# Designing a minibinder for a dinitrogenase iron-molybdenum cofactor biosynthesis domain-containing protein

The target was a Sphingomonadaceae dinitrogenase iron-molybdenum cofactor biosynthesis domain-containing protein, possibly one domain of it.

Target sequence: MSHSALSRPEPSARTALLVTHSHEGTVLCPFFSKCDGLLIIDPDNGSREFRAREDDTPDAMCDLILKTGVHRLVLGFIGGPAAQKLRAAGIDIRLGSGALAVDELVIGFDDLPAAWAHPDGACADQ

Starting binder sequence: MYRIKVTLKNYEGEEVSLDVSKPYTLKETVKNLAEEMIGTEYVEILVEEFEDGVLIAYVILKPINGKWKVVEERDYLN

In silico complex, binder last:
Amino acid sequence: MSHSALSRPEPSARTALLVTHSHEGTVLCPFFSKCDGLLIIDPDNGSREFRAREDDTPDAMCDLILKTGVHRLVLGFIGGPAAQKLRAAGIDIRLGSGALAVDELVIGFDDLPAAWAHPDGACADQ
Amino acid sequence: MYRIKVTLKNYEGEEVSLDVSKPYTLKETVKNLAEEMIGTEYVEILVEEFEDGVLIAYVILKPINGKWKVVEERDYLN
Repeated sequence: MSHSALSRPEPSARTALLVTHSHEGTVLCPFFSKCDGLLIIDPDNGSREFRAREDDTPDAMCDLILKTGVHRLVLGFIGGPAAQKLRAAGIDIRLGSGALAVDELVIGFDDLPAAWAHPDGACADQ
Repeated sequence: MYRIKVTLKNYEGEEVSLDVSKPYTLKETVKNLAEEMIGTEYVEILVEEFEDGVLIAYVILKPINGKWKVVEERDYLN
């Protein structure tokens, strides 16, 4: 496949969010180490998948995220080592507010503040 | 009802404010922020208290000498 002709031929819209379950439903979890797991939403077909956290370590959570194959991730606060690991894998990390519903975060992903607003280094390492 | 907003700098130095109210208290928020070991700078925590949709009090904390210190507070019901 000539990747240049389709330099970002269909950036997958599949978006992972770190979430917690509450009485009000599934909401963004602001803390990377405290989430219940990943909610994966594909806005192009409406599919939703939840993958529970099995281990509360940052490395296990990073591995869970990486296994999904997503390139779009919404979370709140994340430690530098975990953030760098995910960035090195080509994941676009956006910072979400718990005041927004998960669907709003996914739809508005491109307008969310980025962890690295201009990931120049990450592009160089792809 | 309480809202807790944390303002931090992202990895490019830009200020971002995130609402962390549910399900966390202020004490839990402070503890969890320290545990995440963010490689960025925390700027402030704003705690707002509402009753029937009306702001009735707020507290602003800033990190001073490695500790969260109240730098401003108001109580509109007094």

All structures and binding effects here were predicted from computer models, not measured.

## The core and its edges

The first design combined V to L at position 6, in the binder's first strand, with L to F at position 33, in its helix. Both old residues touched target F77, and L33 also met target F31. With these replacements, the predicted verdict for binding was impairment. No reliable pose emerged; either larger side chain may have crowded the core.

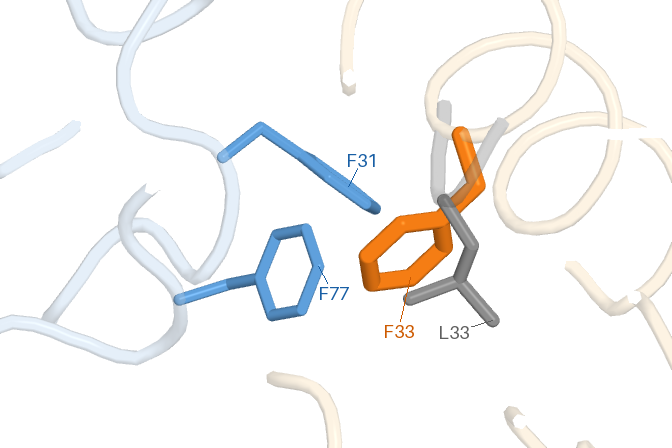
L to F at position 33 near target F31 and F77, with the old side chain gray, the new one orange and target residues blue. Each close-up shows one of several predicted models, with close polar atoms joined by dashes; some don't hold up in repeat predictions, and the text doesn't count them.

Next came E to L at position 12, a loop residue lying against target W116 and A117. Modelled in complex, this variant seemed a weaker binder than the running best, still the starting design. Leucine reached only W116, and binder N10 lost target A115. Leucine may have suited this loop poorly, though the contacts left the cause uncertain.

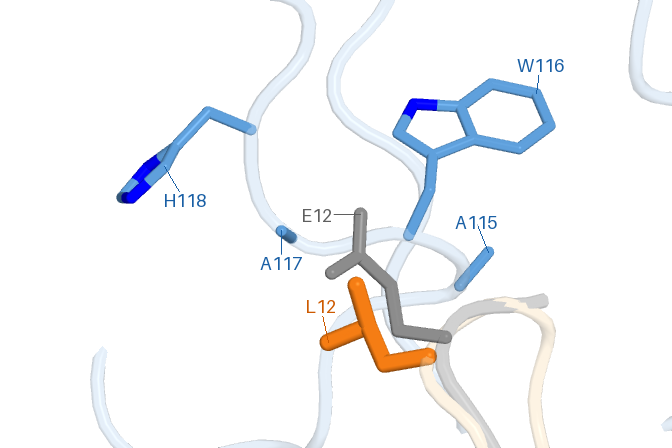
E to L at position 12, with target A115, W116, A117 and H118.

The following design made E to D at positions 14 and 35. Strand residue E14 had no steady contact, while helix residue E35 formed a salt bridge with target K34. All told, the variant was predicted to bind more weakly. D14 grazed target A117, D35 lost the bridge, and binder Y11 left target A115. Aspartate's shorter reach and poorer helix propensity were plausible causes, but neither replacement was isolated.

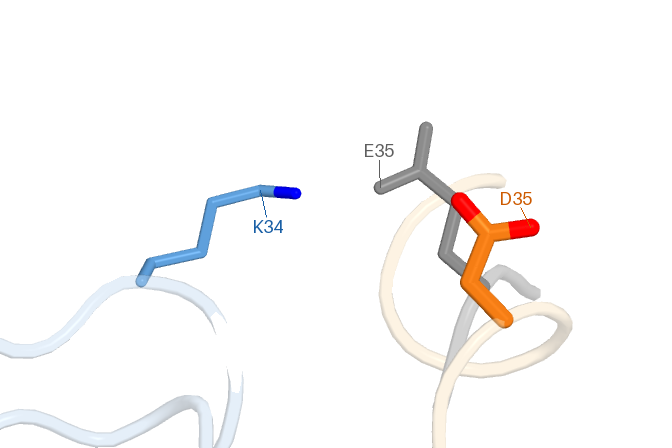
E to D at position 35, with target K34.

Another design joined V to I at position 6, Y to F at position 24 and M to F at position 37. V6 touched target F77; in the loops, Y24 lay on target P30 and F31, and M37 skimmed target G79 and G80. The model suggested this variant probably bound worse. I6 kept its contact, F24 added target T20, and F37 settled on target G79 and P81. However, the pose shifted and binder N10 and Y11 lost contacts, perhaps outweighing the additions.

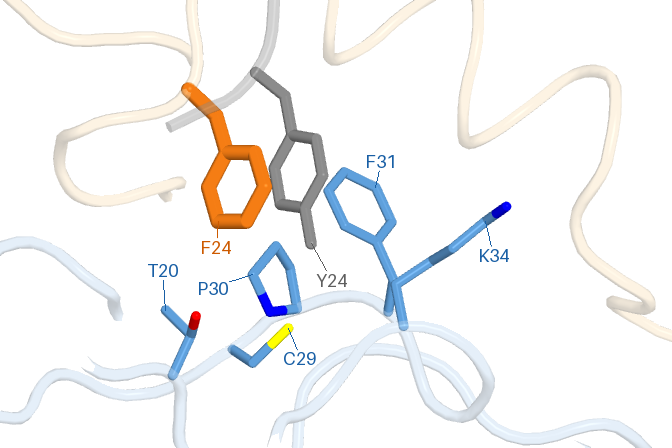
Y to F at position 24, with target T20, C29, P30, F31 and K34.

## The second strand and nearby loops

The next design introduced E to F at position 12, V to Y at position 16 and L to N at position 18. E12 touched target W116 and A117. In the second strand, V16 met target L95 and P113, and L18 met target G76, F77, L95 and G96. The predicted verdict was improvement, making this the running best.

F12 had no steady contact, Y16 kept valine's partners, and N18 touched target F77 and S97 while hydrogen-bonding to the G96 backbone. The pose shifted, bringing binder V20 onto target F31 and binder T40 onto target G79, while binder N10 and Y11 lost contacts. The repositioning may have helped, but no single replacement could be credited.

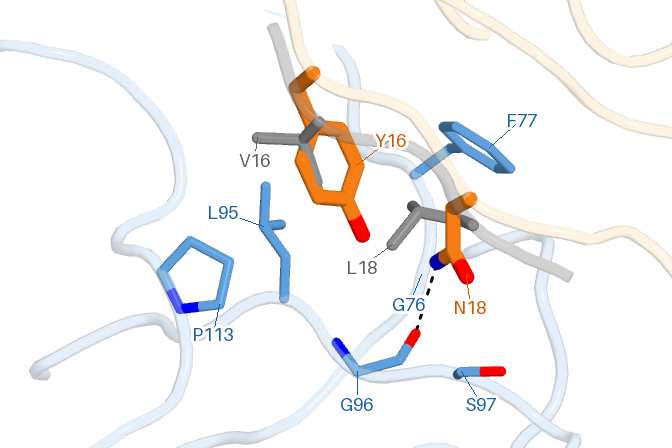
L to N at position 18 and V to Y at position 16, with target G76, F77, L95, G96, S97 and P113.

On that background came V to I at position 20 and T to D at position 40, both in loops. V20 touched target P30, F31 and F77, and T40 touched target G79. The modelled variant seemed about as good a binder and was not kept. I20 retained the same partners, D40 merely brushed target C123, and binder M37 gained target I78. Small gains and losses may have cancelled.

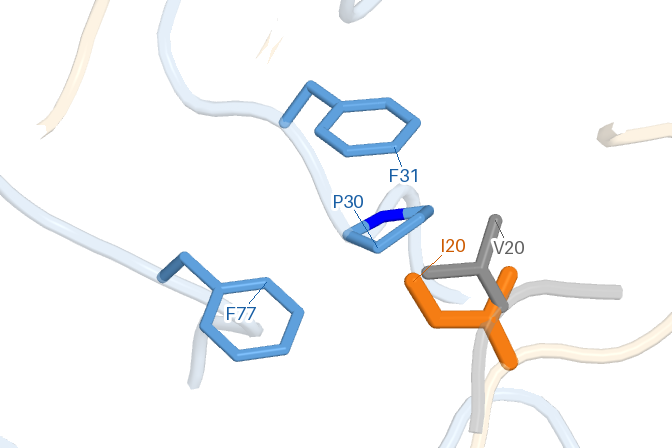
V to I at position 20, with target P30, F31 and F77.

## The helix against the target's F31–K34 stretch

Next was E to Q at position 36. E36 rested on target F31 and F32 and hydrogen-bonded to the target's F32 and S33 backbone and S33 side chain; its own backbone bonded to target G79. Overall, the variant was predicted to bind more weakly. Q36 kept the packing and the F32 bond and added one to the target F77 backbone, but lost S33 and G79. A carboxylate accepts hydrogen bonds through both oxygens, which likely suited this site better than an amide.

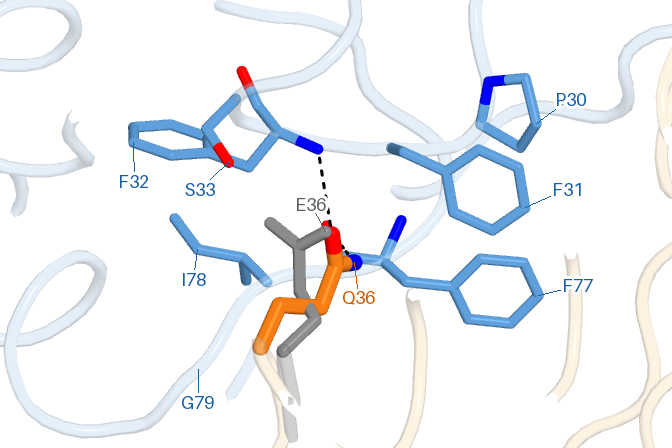
E to Q at position 36, with target F31, F32, S33, F77 and G79.

The following design combined N to M at position 32, L to V at position 33 and E to V at position 36. N32 touched target F31 and K34, L33 touched target F31 and F77, and E36 held the network just described. By prediction, it probably bound far worse. No dependable pose was found. Valine cannot make glutamate's side-chain hydrogen bonds and favors helices poorly, though blame could not be apportioned.

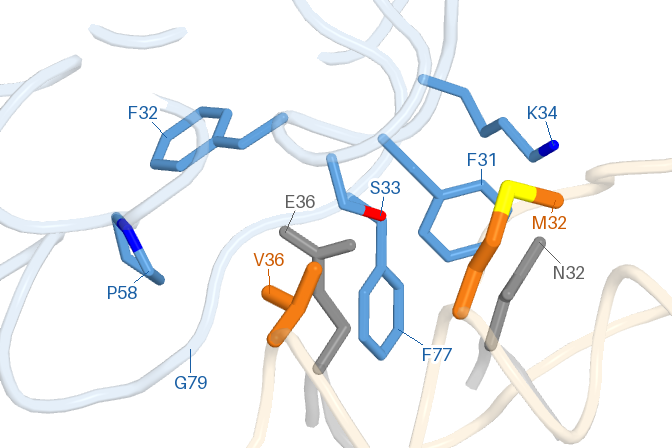
E to V at position 36 and N to M at position 32, with target F31, F32, S33, K34, F77 and G79.

Then E to W at position 36 alone replaced the glutamate bonded to target F32 and S33. The computed verdict was severe impairment. The complex again lacked a trustworthy pose, probably because a bulky indole could neither fit nor accept those bonds.

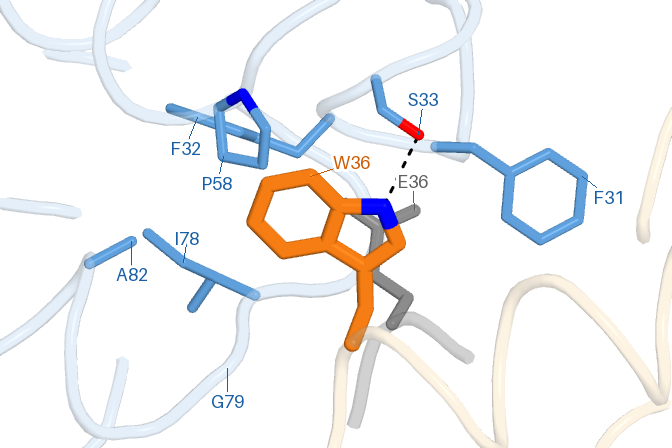
E to W at position 36, with target F31, F32, S33, I78 and G79.

E to P at position 35 altered a residue that now only grazed target K34. In the modelled complex, this looked a much weaker binder. P35 touched target S33, the pose moved, and binder E36 lost its backbone bond to target G79. Proline lacks a backbone NH and likely distorted the helix beside E36.

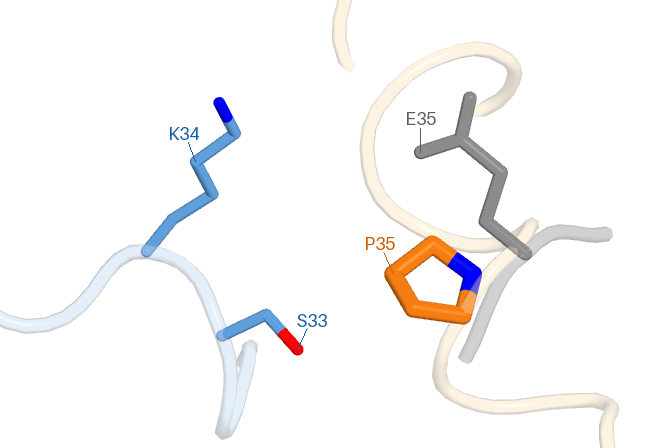
E to P at position 35, with target S33 and K34.

N to F at position 32 changed the side chain lying on target F31 and K34. All told, predicted binding was about the same, and the running best stayed. F32 kept both partners. Binder Y16, N18 and M37 gained contacts, while Y16 lost target P113 and binder E36 and I38 lost backbone bonds to target G79 and G80, suggesting an even trade.

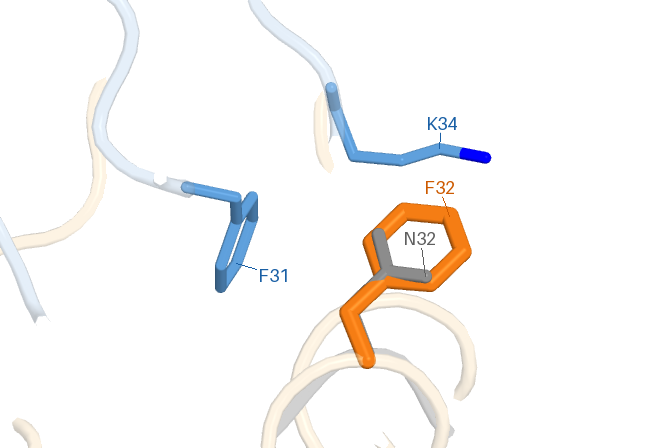
N to F at position 32, with target F31 and K34.

L to Q at position 33 replaced the leucine spanning target F31 and F77. This variant probably bound worse, according to the model. Q33 touched only F31, and the shifted pose gained bonds to target K34 but lost the backbone bonds to target G79 and G80. A polar amide likely made a poor partner for these aromatic rings.

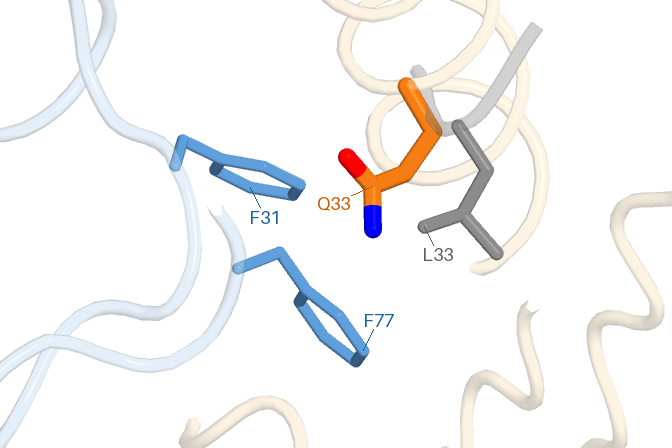
L to Q at position 33, with target F31 and F77.

## The strand along target L95–A99

N to L at position 18 restored the starting residue where asparagine touched target F77 and S97 and bonded to the G96 backbone. The predicted verdict was improvement, and this became the running best. L18 again met target G76, F77, L95 and G96, and binder D19 regained its backbone bond to target G98. Filling this hydrophobic patch apparently mattered more than asparagine's hydrogen bond.

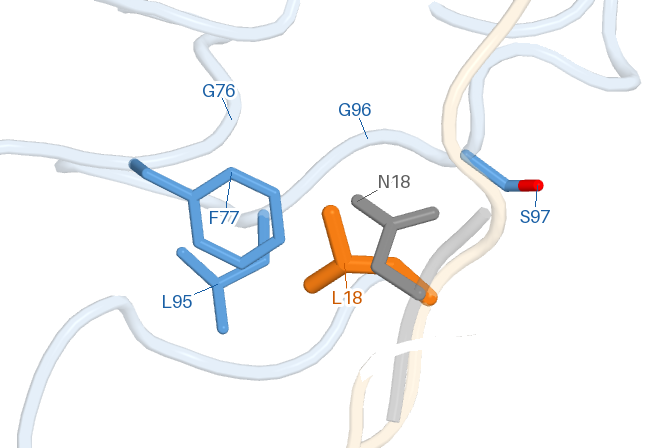
N to L at position 18, with target G76, F77, L95, G96 and S97.

The next design paired Y to V at position 16 with S to N at position 21. Y16 by now only skimmed target L95, P113, A114 and A117, while loop residue S21 touched target G98. Modelled with the target, it seemed a far stronger binder and became the running best. V16 packed against L95 and P113, and N21 stayed on G98. Compact, strand-favoring valine may have seated better, but the two contributions were not separated.

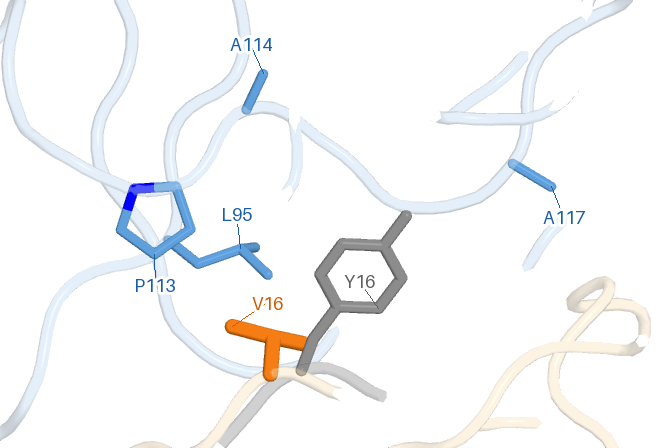
Y to V at position 16, with target L95, P113, A114 and A117.

## Around target S33 and F77–G79

Then came D to E at position 19 with E to K at position 36. Strand residue D19 bonded through its backbone to target S97 and G98 and touched A99; E36 held its hydrogen bonds and packed against target F32, S33, F77 and I78. Altogether, the variant was predicted to bind far more weakly. E19 lost the S97 bond, and K36 kept only a bond to S33. Lysine, a donor, probably could not stand in for an acceptor, though E19 may have contributed.

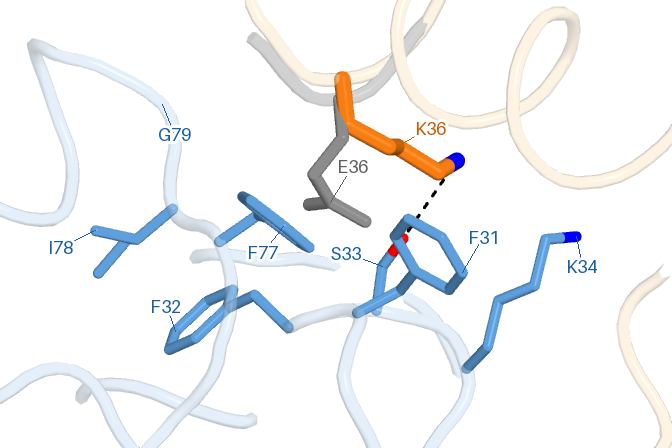
E to K at position 36, with target F31, F32, S33, K34, F77, I78 and G79.

E to D at position 15 was combined with M to Q at position 37. Strand residue E15 had no steady contact, whereas M37 now lay on target F77. The prediction was that it probably bound far worse. D15 brushed target W116, Q37 only grazed target G79, and binder E36 lost target F77 and I78. Losing nonpolar cover over F77 was a plausible cause, although aspartate could also have weakened the strand.

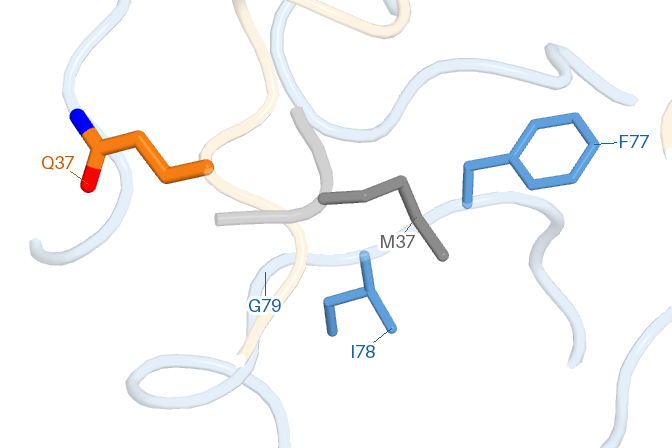
M to Q at position 37, with target F77, I78 and G79.

## What the target wants from a binder

The best design carried E to F at position 12 and S to N at position 21, with positions 16 and 18 restored. Its interface was confidently modelled, and its predicted binding far exceeded the start's.

Final sequence: MYRIKVTLKNYFGEEVSLDVNKPYTLKETVKNLAEEMIGTEYVEILVEEFEDGVLIAYVILKPINGKWKVVEERDYLN

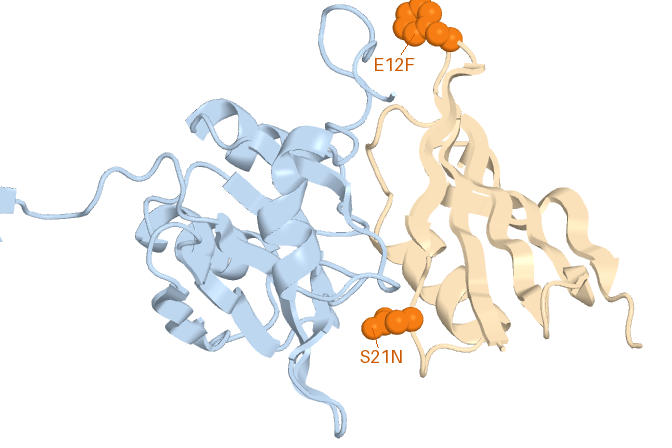
The final complex, with the target pale blue, the binder pale orange and side chains differing from the start as orange spheres.

The predictions favored nonpolar cover for target F77 and F31, supplied by binder V6, L8, L18, V20, Y24, L33 and M37. Leucine beat a polar amide at both 18 and 33. Along the target's L95–A99 stretch, the best design used compact V16 and backbone bonds from binder D19. Binder position 36 favored glutamate, accepting hydrogen bonds from target F32 and S33, while position 32 tolerated an aromatic ring.

The predictions argued against replacing E36, putting proline in the helix, or making the core polar. Enlarging binder positions 6 and 33 together also fared poorly, and new contacts were no guarantee of better predicted binding.